Target, a bacterial acetylglutamate kinase (possibly one domain of it): MHAPAPIRRLVEKALHIRRLTPEIENEINYELTRLGYISDVDYEALELLMSEMDAGRIKLVPNL

Starting binder, a nanobody (VHH): EVQLLESGGGEVQPGGSLRLSCAASGFTFRIDFMSWYRQAPGKQREWVSVINMFGTASYAESVKGRFTISRDNAKNTLYLQMSSLRAEDTAVYYCAKLYPGRTTGREEDVDYWGQGTLVTVKP

The predicted pose of the binder on its target:
Amino acid sequence: MHAPAPIRRLVEKALHIRRLTPEIENEINYELTRLGYISDVDYEALELLMSEMDAGRIKLVPNL
Amino acid sequence: EVQLLESGGGEVQPGGSLRLSCAASGFTFRIDFMSWYRQAPGKQREWVSVINMFGTASYAESVKGRFTISRDNAKNTLYLQMSSLRAEDTAVYYCAKLYPGRTTGREEDVDYWGQGTLVTVKP
């Protein structure tokens, strides 16, 4: 069984660098599609990420 | 209480465009996957599109390149921009909210449905 990075870890990375990069976003999107569901822990992490982006404390890094 | 209120339906000529809106309330709109379905007269309801919290979307093959799903989390509103409309697009269009944590556009993952808005593409 492959043990990929949980969504919460990907969110923690974005929180730490204060940026949602295309790489982190793509990895989260991949996990969302692969799993078909989001655990309660990952859901809370995503809520925090989106809240921080809404507040402007995390920047969305655009694809170039 | 969850409410989903569709608007923007109407009559349009072939090749025309419409923008559907779905005003959402009663839940945390920001995260949950949102979807559009449609039901033509006498047919089963079919999936049209689904969108995640980042704005990443998937589409049914029949609408790819013509329809664009989007969301505005500040306004708690889901959109469907329809272009190059055809007679076979005539249907009642439904806004749908998936269960928390569900990420597929399967009908069994739908938690709440809107009332529907009719789109008629004239012959």

The site is a largely helical surface with hydrophobic and acidic side chains. From the binder's CDR1 loop, R30 lies against target M50 and forms a salt bridge with target D54, I31 meets target Y43, and F33 rests on target L32. From CDR2, binder M53 contacts target L46 and M50, while binder F54 sits among target L20, E25, I28, L49 and M50. Numbering runs sequentially along each chain and follows no antibody scheme.

All structures and binding effects described here are computed, and none is measured. Each step makes one or two swaps in the parent sequence, the best design so far, and is judged against it.

## Step 1

Q: What does F33Y, which adds a hydroxyl to a CDR1 ring, do?

A: It is predicted to leave binding about the same. F33 rests against target L32, whereas Y33 only grazes it. Elsewhere, binder P100 gains contact with target Y43 and binder T103 hydrogen-bonds to the backbone of target Y37, perhaps offsetting that loss. The parent sequence stays.

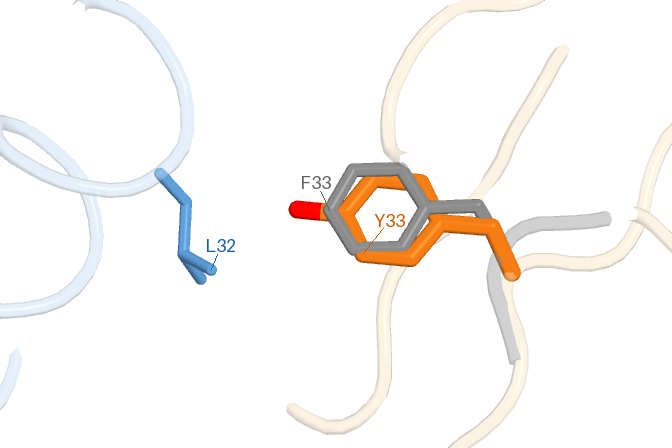
F33Y beside target L32, with the old side chain in gray, the new one in orange and the target in blue. In every panel, a dashed line is a polar contact in that particular model; some don't hold up in repeat predictions, and the text doesn't count them.

## Step 2

Q: How do R30I in CDR1 and T104S in CDR3 fare together?

A: The pair is expected to reduce affinity and is dropped. The variant cannot be placed reliably on the target. Isoleucine cannot reproduce the salt bridge from R30 to target D54, and T104 has no steady contact to lose, so R30I is the likelier cause, though neither swap is tested alone.

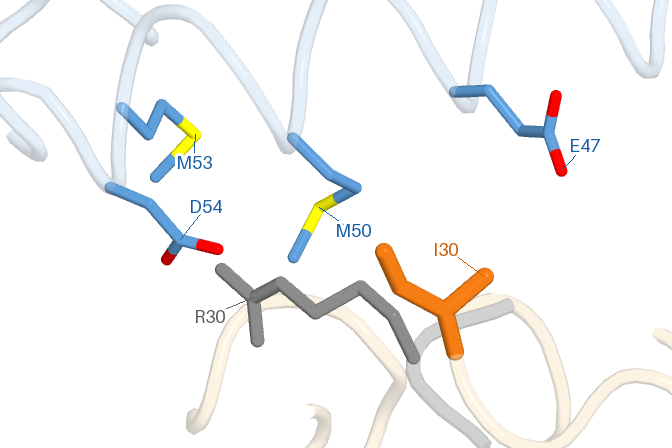
R30I with target E47, M50, M53 and D54.

## Step 3

Q: N52Q lengthens a CDR2 amide by one carbon. What follows?

A: The swap is predicted to destabilize the complex, so N52 stays. The asparagine only brushes target N29, and the glutamine variant has no dependable modelled position. So faint a contact does not explain the result, although room here may be limited.

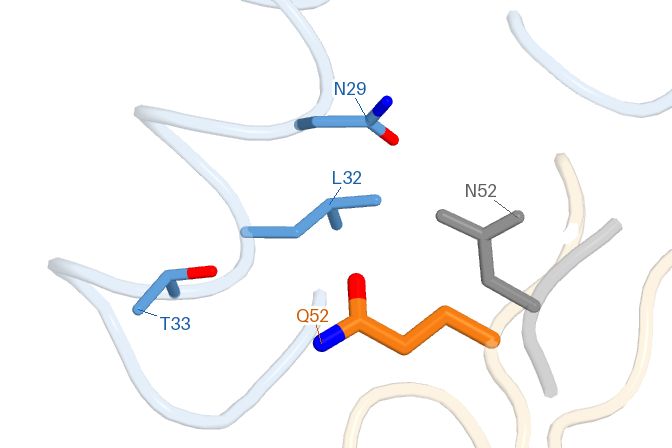
N52Q with target N29, L32 and T33.

## Step 4

Q: What happens when F33L in CDR1 accompanies N52S in CDR2?

A: Together they are predicted to boost binding, and both enter the parent sequence. Where N52 skimmed target N29, S52 hydrogen-bonds to target E25, a natural pairing of hydroxyl and carboxylate. L33 gives up the ring's contact with target L32 and just reaches N29, while binder P100 gains contact with target I38. The hydrogen bond is a plausible contributor, but this step cannot divide the credit.

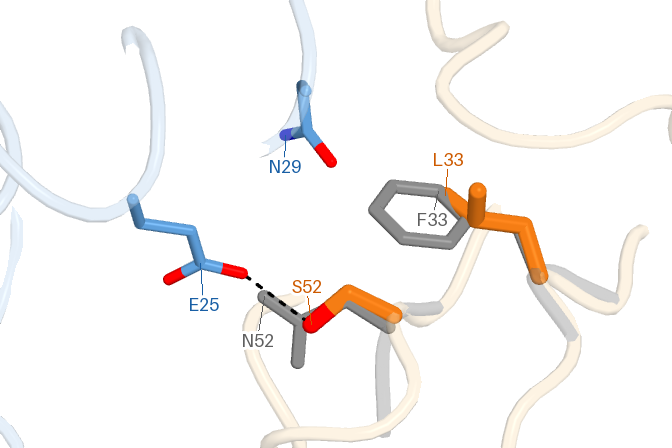
N52S and F33L with target E25 and N29, the old binder overlaid on the new pose.

## Step 5

Q: G55K in CDR2 and G101R in CDR3 replace glycines with long, positive side chains. What is the effect?

A: Binding is predicted to diminish sharply, and neither swap is kept. In the parent sequence, G55 lightly touches target L60 and the G101 backbone hydrogen-bonds to target T33. The variant has no trustworthy bound structure. Either new side chain might crowd a spot where the backbone approaches the target.

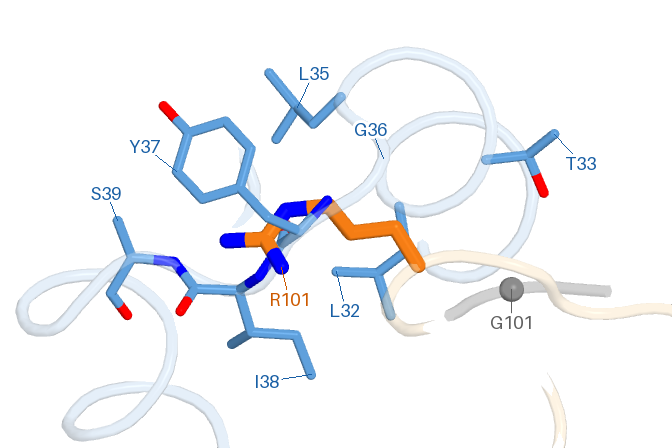
G101R overlaid on the earlier design's pose, with target L32, T33, L35, G36, Y37, I38 and S39.

## Step 6

Q: What comes of removing a CDR3 charge with R102Q?

A: This is expected to reduce affinity, so R102 remains. Arginine lies against target T33, which the shorter glutamine hardly reaches. Binder T28 gains contact with target Y43, but binder T56 loses contact with target E25. Arginine's long chain probably supplies useful packing surface.

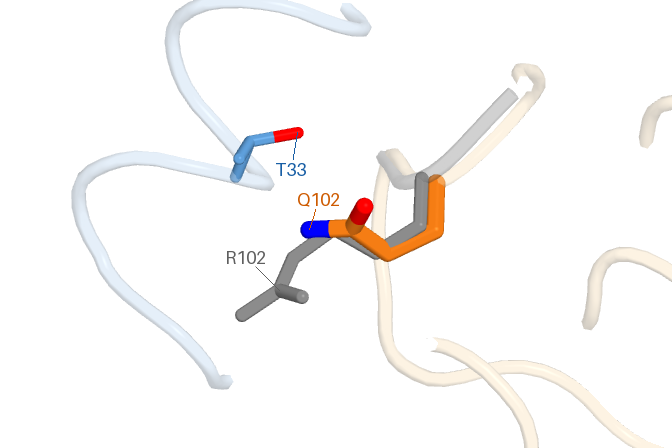
R102Q beside target T33.

## Step 7

Q: How does the design respond to S52G in CDR2?

A: The swap is predicted to destabilize the complex greatly and is discarded. Glycine lacks the hydroxyl that bonds to target E25, and no reliable docking emerges. Losing that bond is a likely cause, and added loop flexibility may contribute.

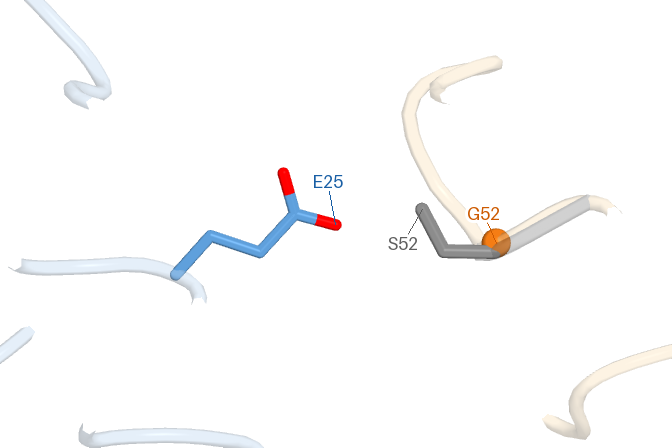
S52G overlaid on the earlier design's pose, with target E25.

## Step 8

Q: G101H puts a ring into CDR3. How does it compare with the parent sequence?

A: It is expected to reduce affinity severely, so glycine stays. G101 bonds to target T33 through its backbone, and the histidine variant's placement is uncertain. A backbone that comes so close may leave no room for a ring.

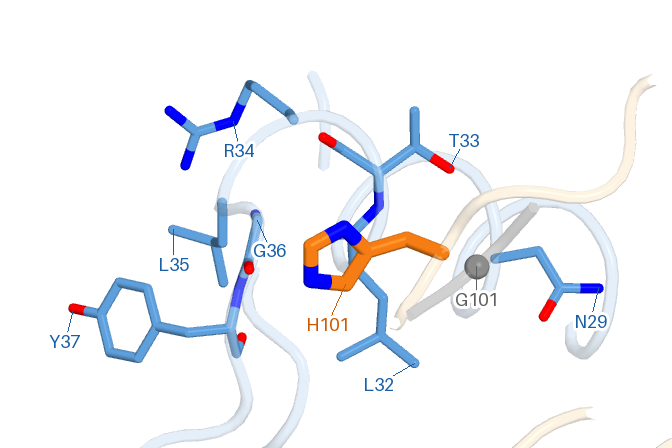
G101H overlaid on the earlier design's pose, with target N29, L32, T33, R34, L35, G36 and Y37.

## Step 9

Q: What does R30H do in CDR1?

A: It is predicted to diminish binding greatly and is rejected. In the current parent sequence, R30 lies against target E47 and M50 and forms salt bridges with E47 and D54. The variant yields no convincing complex. Histidine is shorter and mostly neutral, so it probably cannot engage both acids.

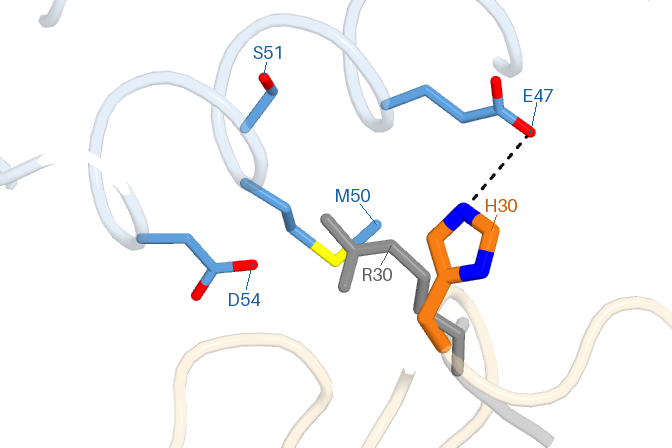
R30H with target E47, M50, S51 and D54.

## Step 10

Q: M53V trades one hydrophobic CDR2 residue for another. What results?

A: A large reduction in affinity is expected, and methionine is retained. Binder M53 nestles against target L46 and M50, while the valine variant cannot be positioned with confidence. A short, branched side chain probably fails to follow this surface as flexible methionine does.

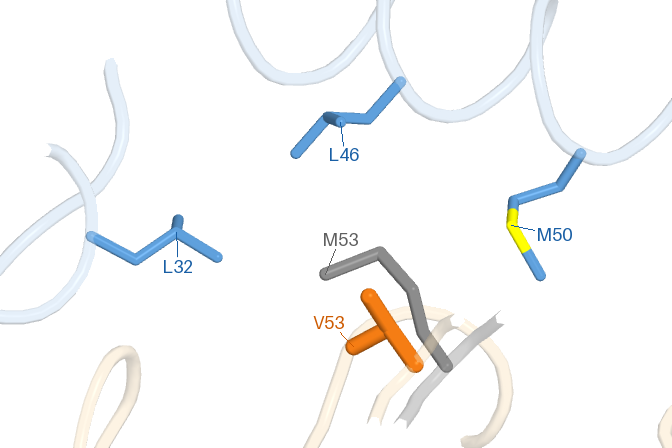
Binder M53V with target L32, L46 and M50.

## Step 11

Q: How does R102N in CDR3 turn out?

A: It is predicted to diminish binding, leaving the parent sequence unchanged. Arginine's packing against target T33 gives way to a backbone hydrogen bond from N102, and binder G101 loses its own bond to T33. Binder Y99 gains contact with target L32 and G36, including a hydrogen bond to the L32 backbone. These new contacts apparently do not repay the losses.

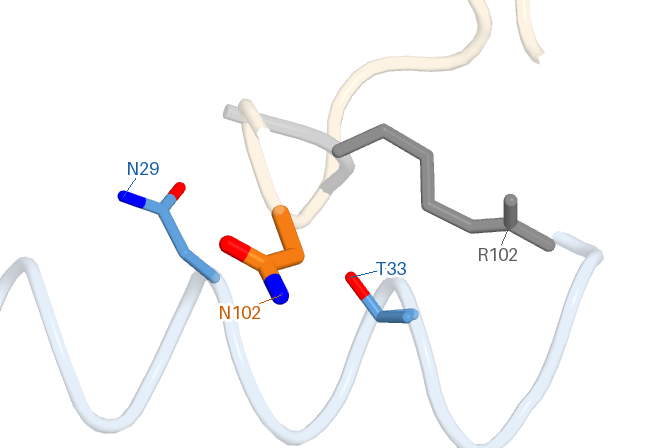
R102N with target N29 and T33.

## Step 12

Q: L33Y places an aromatic ring at this CDR1 position again. What is the outcome?

A: The swap is expected to enhance affinity and joins the parent sequence. L33 scarcely meets target N29, whereas Y33 hydrogen-bonds to it and lies against both N29 and L32. A ring with a hydroxyl suits this partly polar, partly hydrophobic patch. Tyrosine makes no clear difference against phenylalanine in step 1, where the binder has N52, so its fit may depend on S52.

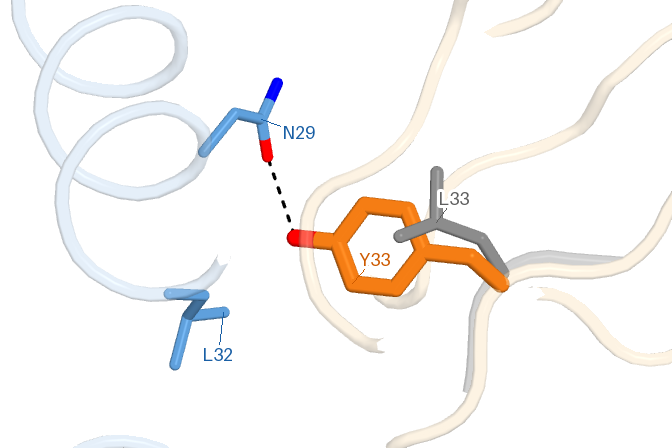
L33Y with target N29 and L32.

## Step 13

Q: What happens when D32S removes a negative charge from CDR1?

A: It is predicted to stabilize the complex and is carried forward. Neither aspartate nor serine makes steady contact with the target, so contacts do not explain the gain. Less repulsion from an acidic site is one possibility, and a change in the loop's preferred shape is another.

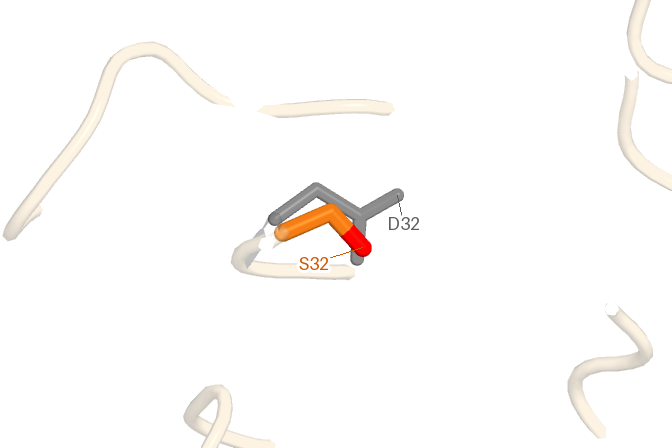
D32S, with no target residue near enough to be drawn.

## Step 14

Q: What does a flexible lysine do in CDR3, as G101K?

A: Binding is predicted to diminish steeply, and the swap is dropped. The parent sequence has the backbone bond from G101 to target T33, while the variant has no well-defined binding position. Even a flexible side chain may be too bulky here.

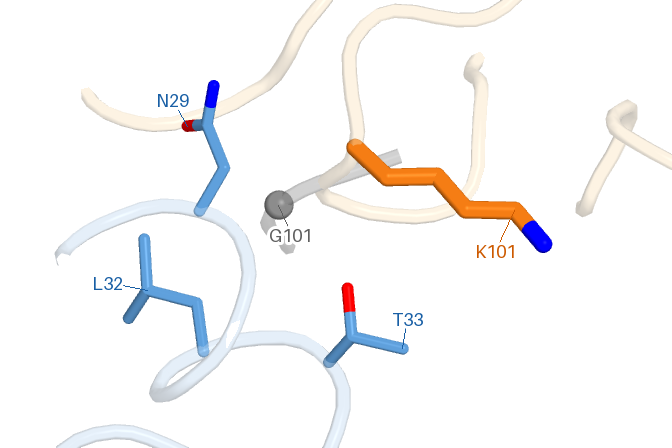
G101K with target N29, L32 and T33.

## Step 15

Q: M53W enlarges a hydrophobic CDR2 residue. How does it fare?

A: It is predicted to destabilize the complex strongly and is not kept. Tryptophan preserves methionine's contacts with target L46 and M50 and adds L49. However, binder S52 loses its hydrogen bond to target E25, binder F54 leaves target I28, and binder I31 leaves target I38. The large ring seems to gain its own contact by displacing other parts of the interface.

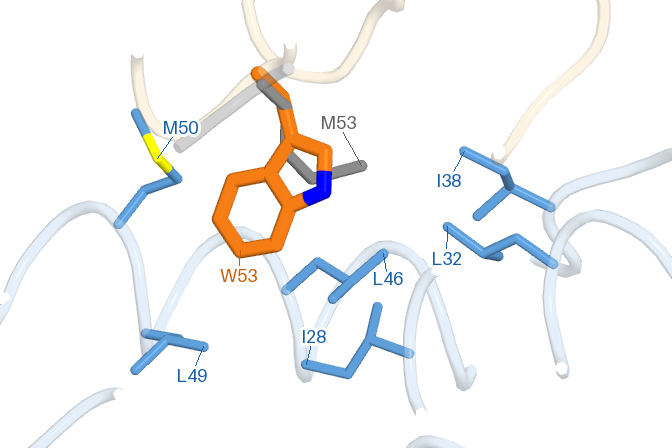
Binder M53W with target I28, L32, I38, L46, L49 and M50.

## Step 16

Q: What is the joint effect of M53Y in CDR2 and P100Y in CDR3?

A: They are expected to reduce affinity greatly, and both are set aside. In the parent sequence, binder M53 meets target L46 and M50, and P100 fits against the target loop at G36, Y37 and I38. No credible bound arrangement is found for the variant. Either ring could crowd the interface, and losing proline could loosen CDR3, but the effects cannot be separated.

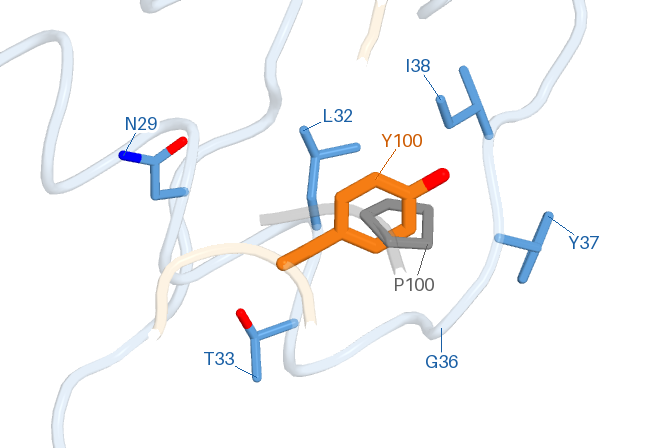
P100Y with target N29, L32, T33, G36, Y37 and I38.

## Step 17

Q: How do S32D in CDR1 and R102Q in CDR3 act together?

A: The combination is predicted to diminish binding, so the parent sequence stands. Binder position 32 still has no steady contact, and Q102 only grazes target T33 where arginine lay against it. Steps 6 and 13 suggest that each swap carries a cost, and both make the binder more negative.

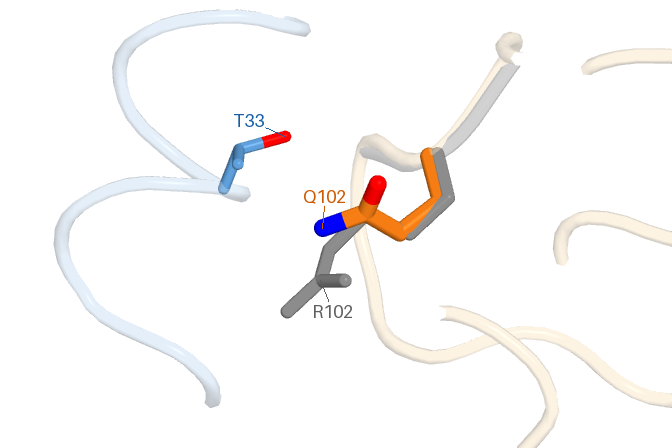
R102Q next to target T33.

## Step 18

Q: G101T introduces a small polar side chain into CDR3. What follows?

A: The swap is predicted to destabilize the complex severely and is rejected. The variant cannot be docked with any certainty, in contrast to the parent sequence with its backbone bond to target T33. Since threonine fares like histidine and lysine, the position probably needs glycine's minimal size or its unusual backbone angles.

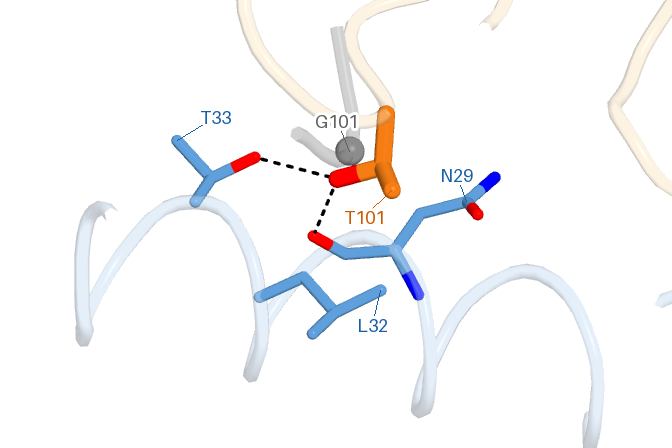
G101T with target N29, L32 and T33.

## Step 19

Q: What does a hydrophobic swap, R30V, do in CDR1?

A: It is expected to reduce affinity sharply, so arginine stays. Valine still touches target M50 but loses the packing against E47 and the salt bridges to E47 and D54. Binder P100 also loses contact with target I38. As with isoleucine and histidine, the likely deficit is in reach and positive charge.

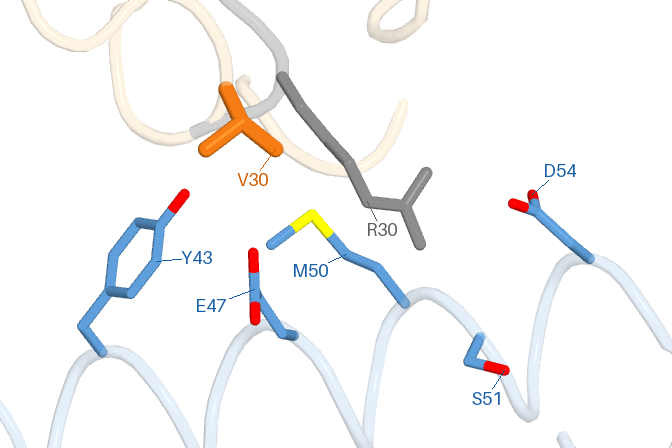
R30V with target Y43, E47, M50, S51 and D54.

## The resulting design

The best design overall is: EVQLLESGGGEVQPGGSLRLSCAASGFTFRISYMSWYRQAPGKQREWVSVISMFGTASYAESVKGRFTISRDNAKNTLYLQMSSLRAEDTAVYYCAKLYPGRTTGREEDVDYWGQGTLVTVKP

It differs from the start by D32S, F33Y and N52S, which together are expected to enhance affinity greatly. Its interface is modelled with confidence.

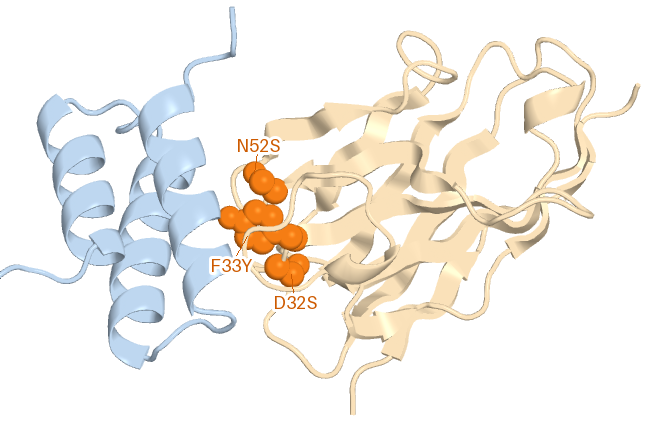
The whole final complex, with the target in pale blue, the binder in pale orange and the side chains that differ from the start as orange spheres.

## What this target wants

The predictions favor a hydrophobic center supplied by CDR2. Binder M53 provides a flexible, unbranched chain against target L46 and M50. Binder F54 lies among target L20, E25, I28, L49, M50 and M53, although it is never varied. Also untested are binder T28 against target Y43, binder I31 against target I38 and Y43, and the hydrogen bond from binder T56 to target E25.

Around that center, the models prefer well-matched polar groups: arginine at binder position 30 for target E47 and D54, tyrosine at 33 for target N29 and L32, and serine at 52 for target E25. Serine outranks aspartate at binder position 32 despite making no steady contact. In CDR3, the favored arrangement has P100 against the target's G36 to I38 loop, with the G101 backbone and R102 side chain on target T33.

The predictions argue against adding a side chain at binder position 101, replacing R30 or R102 with shorter neutral residues, removing the S52 hydroxyl, or putting a short branched residue or a bulky ring at binder position 53. They also warn against gaining a new contact at the expense of those that already hold the loops against the target.